# Tuning a helical minibinder against a VOC domain protein

The target is a VOC domain-containing protein from the Sinorhizobium/Ensifer group, possibly just one domain of it: MASYSGGPSVRQICIKLFVRHGDEERAIAFYRDVLGAELLQRHEWSGILTSADLCIGDSVFRVAGANPRRDAEPRLGGPRSPHALGTTAAILELHVDDVDRVLERAMGAGASLRNVAETLPTGDRVGALIDPFGHIWALFTATNESEALDAFGVDRNAA

The starting binder is a 64-residue, two-helix design: SFNPFRYKMLSDVRDILKYEISKIEKRLESGESEDREEDERTKEEMEEKLKEVEEELDELEAEN

A model of the two together, with the target as the first chain:
């Protein structure tokens, strides 16, 4: 059980990213190799992987294979993979040290560019990719914004 | 006691196994199998796992 800091009851949300059935291992490898994610836990029964927990920094997220029955029956609703939907409803925003380097690694691993890297008038470097599973990652390297956020204690490590 | 998270995972596993078995059966019936002995062995292993997961699901349902 995680230690508790004595404030109000803290509950964290954890996004679950769906990928096509059969893409689970490829997705874990992509997020580890391209985005620097750490594998925290596999959820499996008798060698059949259903999902995995990963983290990037202090942020935990889950990767799950879409259930083939739900993919075959649209009337059951979501959640489904971006492949099954033809789109996604979310953009994952990720602060990285080097947007260009991450984009290059992603392209080499089967992602596509959503936005080429560019430098904003603020000096921030930004870009975006669509990963091989259809999820959108918006990337940025803040020059002064990260220091300001750290100064205000927004960094999860400072909490 | 009933564990809804485990129930959901096992239900997904059951659906996955049924889907994979069906894919192997279609491949064998169509003559598209590249290695029939391996496909038959894999199908048999998945059918055994399917029986196991269905039994565990039945036990969880009976506890409610």

The site combines a strand surface (H43, E44, W45, I48, L49, T50), loop residues (H21, S46, N67) and a short helix (P68, R69, R70). The binder surrounds target W45 with L10 and V13 from its first helix and K49, E52 and V53 from its second. Its V13, I16 and L17 cover target I48, while D12, D15, Y19 and E20 work along the edge formed by target H21 and N67 to R69.

All structures and binding effects here are a model's plausible estimates, and none has been measured. Each candidate is compared with the baseline, the best design up to that point.

## R6V and L17V

With R6V and L17V, predicted affinity is essentially unchanged. R6 only grazes target W45, so little is lost there. The shorter V17 pulls back from target I48, while hydrogen bonds appear from binder K49 to target S46 and from binder E56 to target W45. Gains and losses may cancel, and the baseline stays.

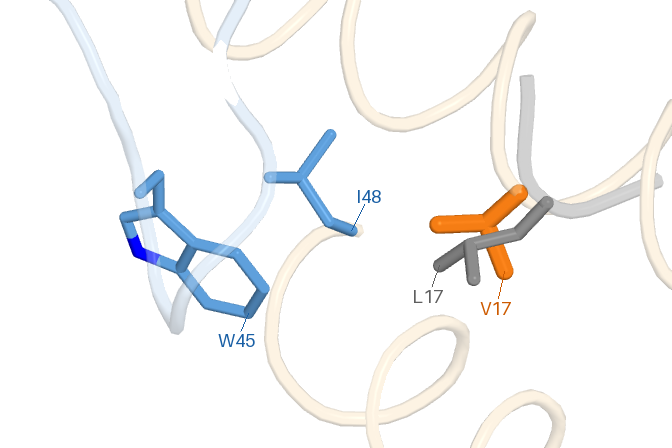
L17V near target W45 and I48, with the old side chain gray, the new one orange and target residues blue. Each close-up shows one of several predicted models, with close polar atoms joined by dashes; some don't hold up in repeat predictions, and the text doesn't count them.

## K8Y and V53Y

K8Y with V53Y is predicted to destabilize the complex. Position 8 has no steady contact either way. V53 rests on target W45, whereas the tyrosine hydrogen-bonds to target S46 instead, and binder K49 loses its hold on W45 and the S46 backbone. The ring may be too bulky here, and neither change is kept.

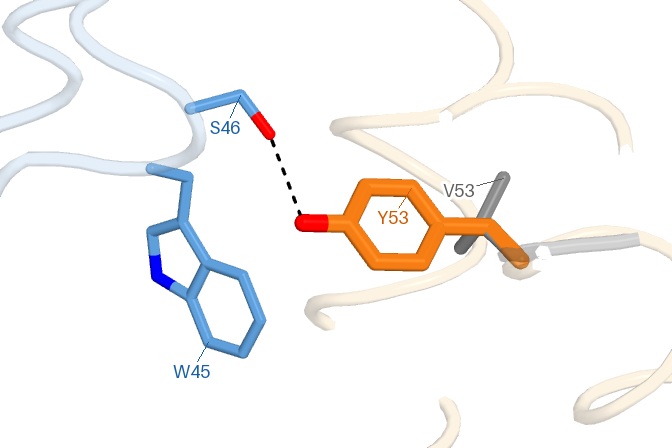
V53Y beside target W45 and S46, with the old binder laid onto the new pose.

## D12Y and V13I

The candidate carrying D12Y and V13I is expected to be a weaker binder. Y12 trades the aspartate's hydrogen bond to target N67 for one to the G65 backbone, and lies against target T50 and N67. I13 keeps valine's partners. However, binder I16 leaves target P68, and binder K49 and E52 leave W45, suggesting that the added bulk shifts the whole binder. The baseline stands.

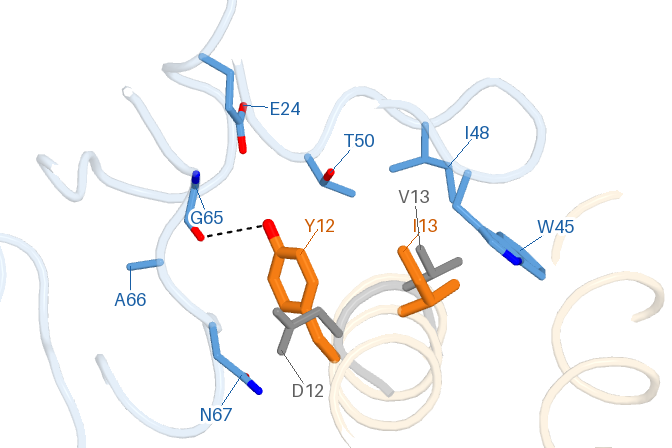
D12Y and V13I among target W45, I48, T50, G65 and N67.

## L17G and K49F

Predicted affinity falls sharply with L17G and K49F, and the pair is dropped. The model cannot place this binder reliably, so only the old contacts offer clues. Glycine removes the side chain covering target I48 and tends to loosen helices. Phenylalanine replaces a flexible lysine that lies along target W45 and hydrogen-bonds to the S46 backbone.

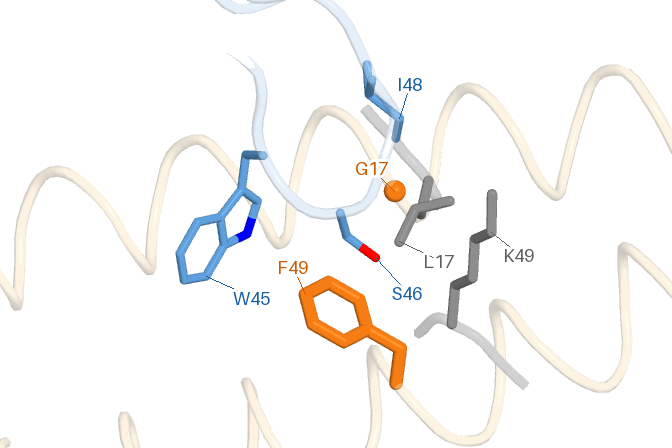
K49F and L17G near target W45, S46 and I48.

## M9T and K49S

M9T and K49S are predicted to destabilize the complex severely. Threonine loses methionine's light touch on target E44, W45 and T50. Serine hydrogen-bonds to target S46 but no longer covers W45, and binder V13 and I16 come off target I48. Lysine's long aliphatic stem may matter as much as its polar tip. The baseline is retained.

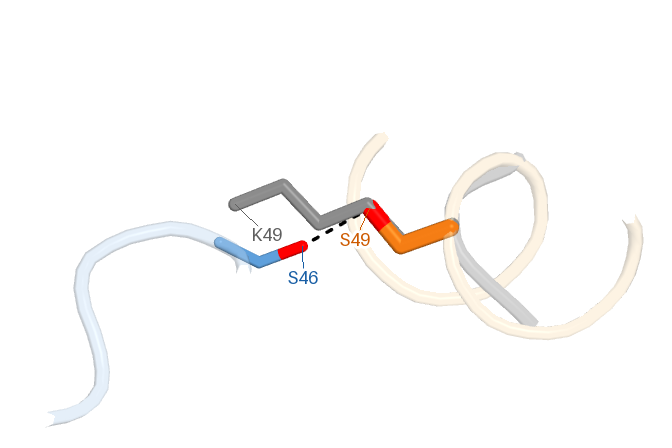
K49S beside target S46, with the old binder laid onto the new pose.

## D12Y and I16L

Pairing D12Y with I16L gives what is expected to be a much weaker binder, and it is set aside. No dependable pose emerges. In the baseline, D12 hydrogen-bonds to target N67, and I16 nestles among target H21, I48 and P68. Leucine is equally hydrophobic but branches farther from the backbone, so it may fit that hollow poorly.

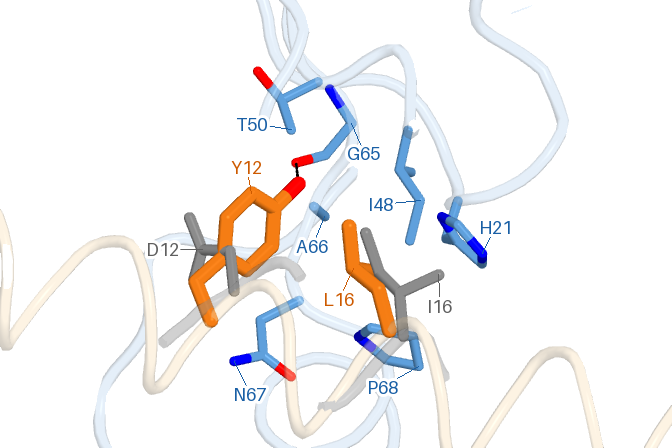
I16L and D12Y near target H21, I48, N67 and P68.

## I16M and E52D

Predicted affinity decreases with I16M and E52D. Methionine retains target H21 and I48 but misses P68, and binder V13 and L17 also lose I48. The shorter D52 still touches target W45. New hydrogen bonds to target S46 and W45 apparently cannot make up for the looser hydrophobic packing, so the baseline holds.

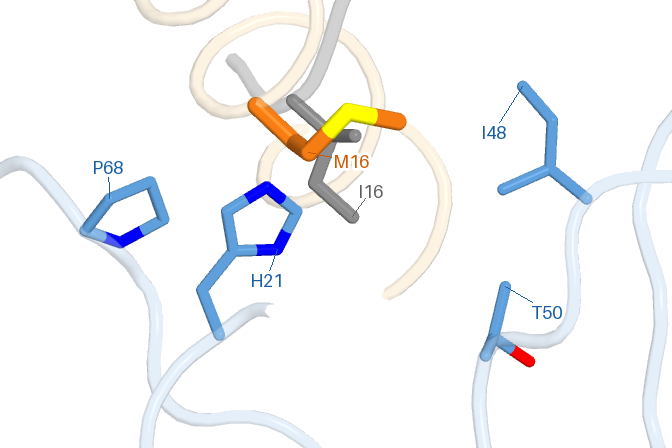
I16M among target H21, I48, T50 and P68.

## I16L and E52L

Together, I16L and E52L are predicted to destabilize the complex greatly and are not kept. The pose is too uncertain to read. E52L removes a charged side chain resting on target W45, and I16L again alters the contact with target H21, I48 and P68. Every replacement of I16 accompanies a loss, which suggests its shape matters, though none is tested alone.

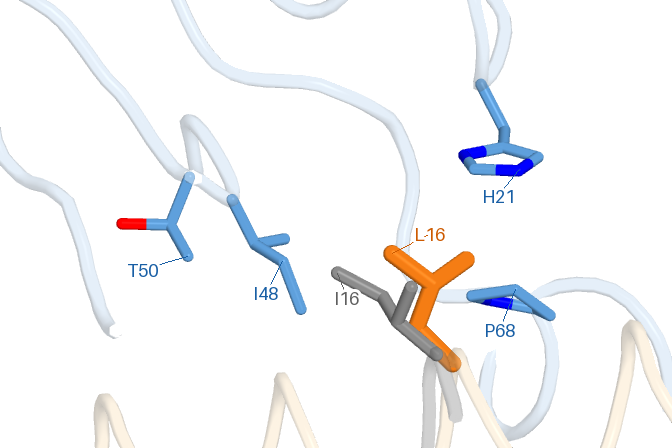
I16L among target H21, I48, T50 and P68.

## L10Q and E56Q

With L10Q and E56Q, the design is expected to bind more weakly. Leucine sits against target W45, but the polar Q10 only skims it, and position 56 makes a marginal contact either way. Binder R6 and M9 move onto W45 as K49 and E52 leave it. The indole probably prefers a nonpolar neighbor at position 10, and the baseline is unchanged.

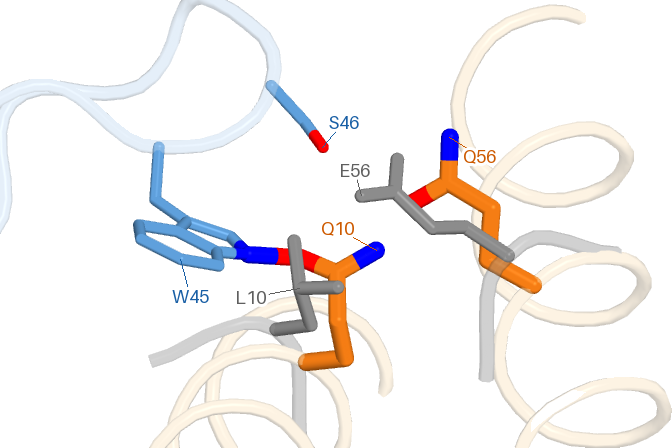
L10Q and E56Q near target W45 and S46.

## K18T and E52R

Predicted affinity increases with K18T and E52R, which form the new baseline. Position 18 has no steady target contact before or after. R52 lies on target W45, as the glutamate did, and binder E56 gains a hydrogen bond to that tryptophan. Arginine could offer a cation–π interaction, although the two changes cannot be credited separately.

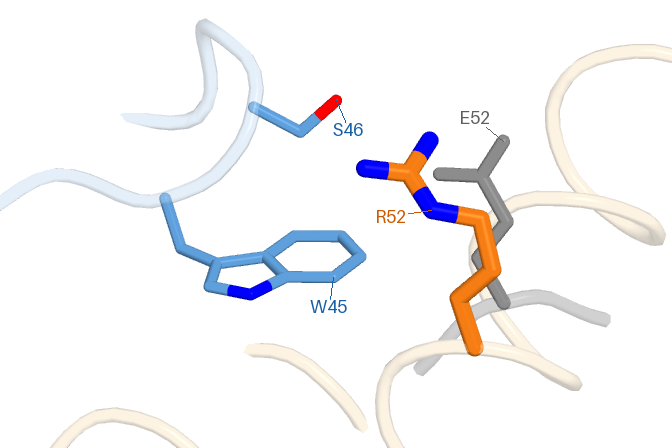
E52R beside target W45 and S46.

## M9F and E63L

M9F and E63L are predicted to stabilize the complex, and both are carried forward. In the current baseline, M9 lies against target H43, E44 and T50. Phenylalanine keeps these and adds W45, plausibly because a broad, flat ring covers the strands more fully. Position 63 stays off the interface, making F9 the likelier contributor.

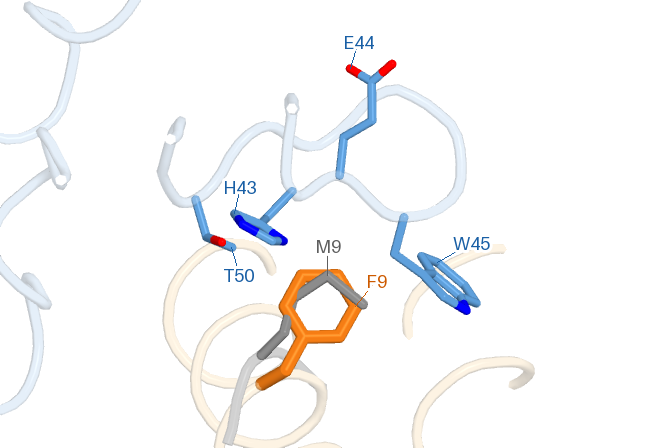
M9F against target H43, E44, W45 and T50.

## V13R and E20L

V13R with E20L is expected to be a far weaker binder and is discarded. It has no trustworthy pose. Arginine puts a long, charged side chain where valine fits against target W45 and I48, and leucine cannot supply E20's hydrogen bond to target H21. Either could account for the loss.

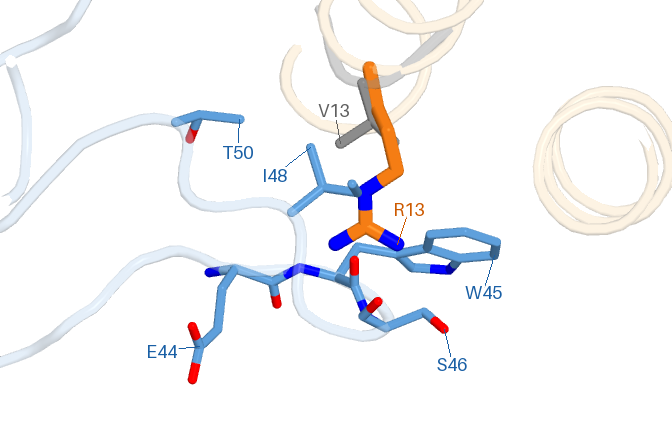
V13R near target W45 and I48, with the candidate laid onto the earlier design's pose.

## Y7H and M46Y

The combination of Y7H and M46Y is predicted to stabilize the complex and becomes the baseline. Neither binder position touches the target steadily, before or after, so the contacts do not explain the gain.

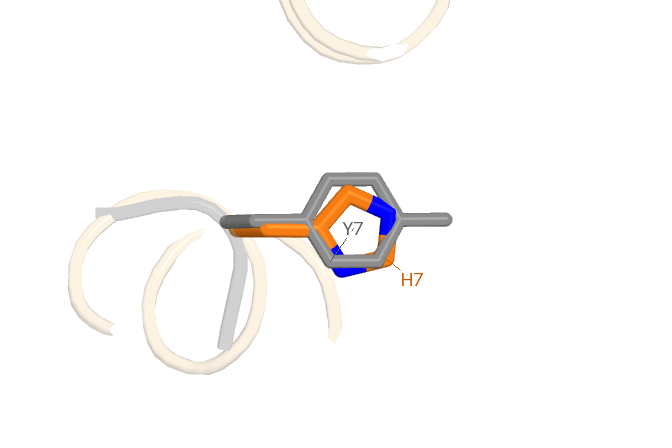
Y7H, with no target residue close enough to be drawn.

## N3D and E25K

N3D and E25K leave predicted affinity about level. Both binder positions, one in the opening loop and one in the first helix, remain without steady target contacts. These charge changes are not adopted.

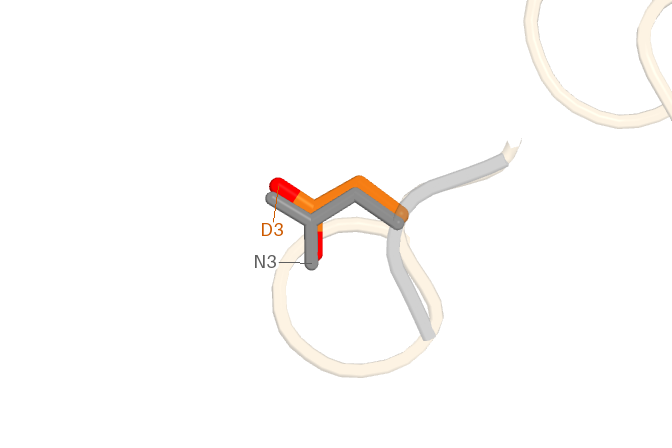
N3D, with no target residue near enough to appear.

## Y19T and R52F

Predicted affinity drops steeply with Y19T and R52F, and the baseline stays. The model finds no convincing placement. Threonine removes the ring lying against target H21 and P68. Phenylalanine might stack on target W45, but it cannot make the hydrogen bond that R52 has with target S46 in the baseline.

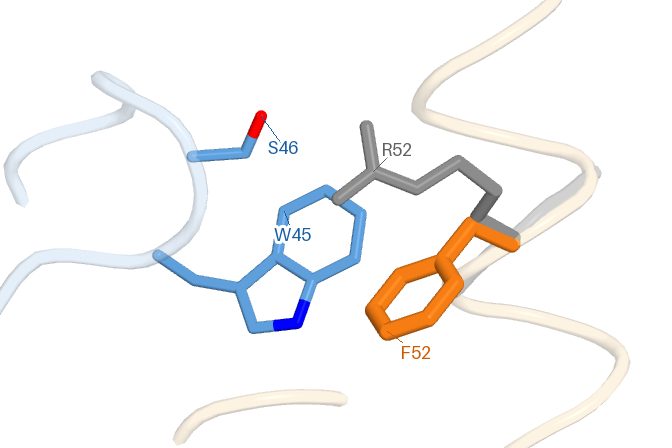
R52F near target W45 and S46, with the candidate laid onto the earlier design's pose.

## D12P and E20A

D12P and E20A are expected to give a much weaker binder, again without a reliable pose, and neither is kept. They remove the side chains that hydrogen-bond to target N67 and H21, respectively. Proline is also likely to distort the binder's first helix.

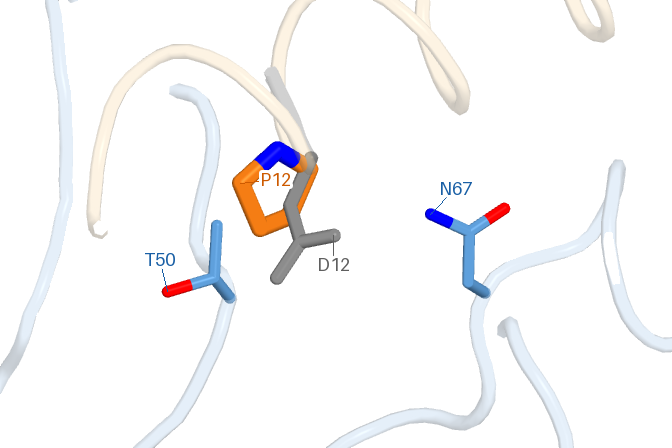
D12P near target T50 and N67, with the candidate laid onto the earlier design's pose.

## What this target wants

The best design carries Y7H, M9F, K18T, M46Y, E52R and E63L. Its modelled interface is confident, and it is expected to be a much stronger binder than the start: SFNPFRHKFLSDVRDILTYEISKIEKRLESGESEDREEDERTKEEYEEKLKRVEEELDELEALN

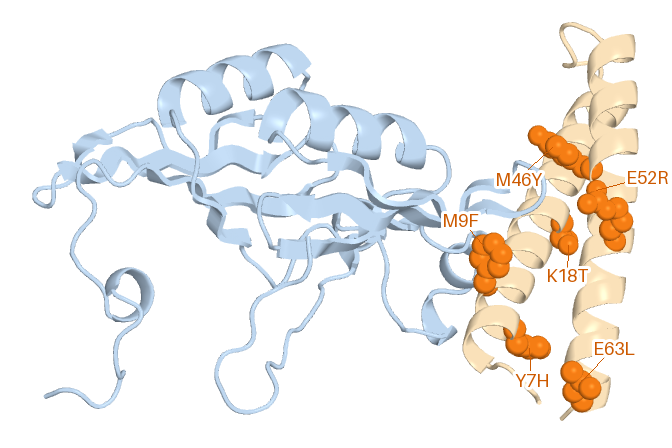
The final complex, with the target pale blue, the binder pale orange and side chains that differ from the start as orange spheres.

The predictions favor enclosing target W45 from both helices. On the binder, that means an aromatic ring at position 9, aliphatic L10, V13 and V53, and long K49 and R52, which pack on the tryptophan and hydrogen-bond to target S46. Binder E56 adds a hydrogen bond to W45.

Around target H21, I48 and P68, they favor isoleucine at binder position 16, flanked by Y19 and by leucine or valine at 17. The polar edge suits acidic binder residues: D12 for target N67, E20 for H21, and D15, never varied here, for N67 and a salt bridge with R69.

Because the changes come in pairs, the warnings are inferences. The predictions argue against extra bulk at binder positions 12, 13 and 53, polarity at 10 or 13, reshaping I16, shortening K49, and nonpolar replacements at 20, 49 or 52. They also discourage glycine or proline in the first helix, and giving up hydrophobic packing for a new hydrogen bond.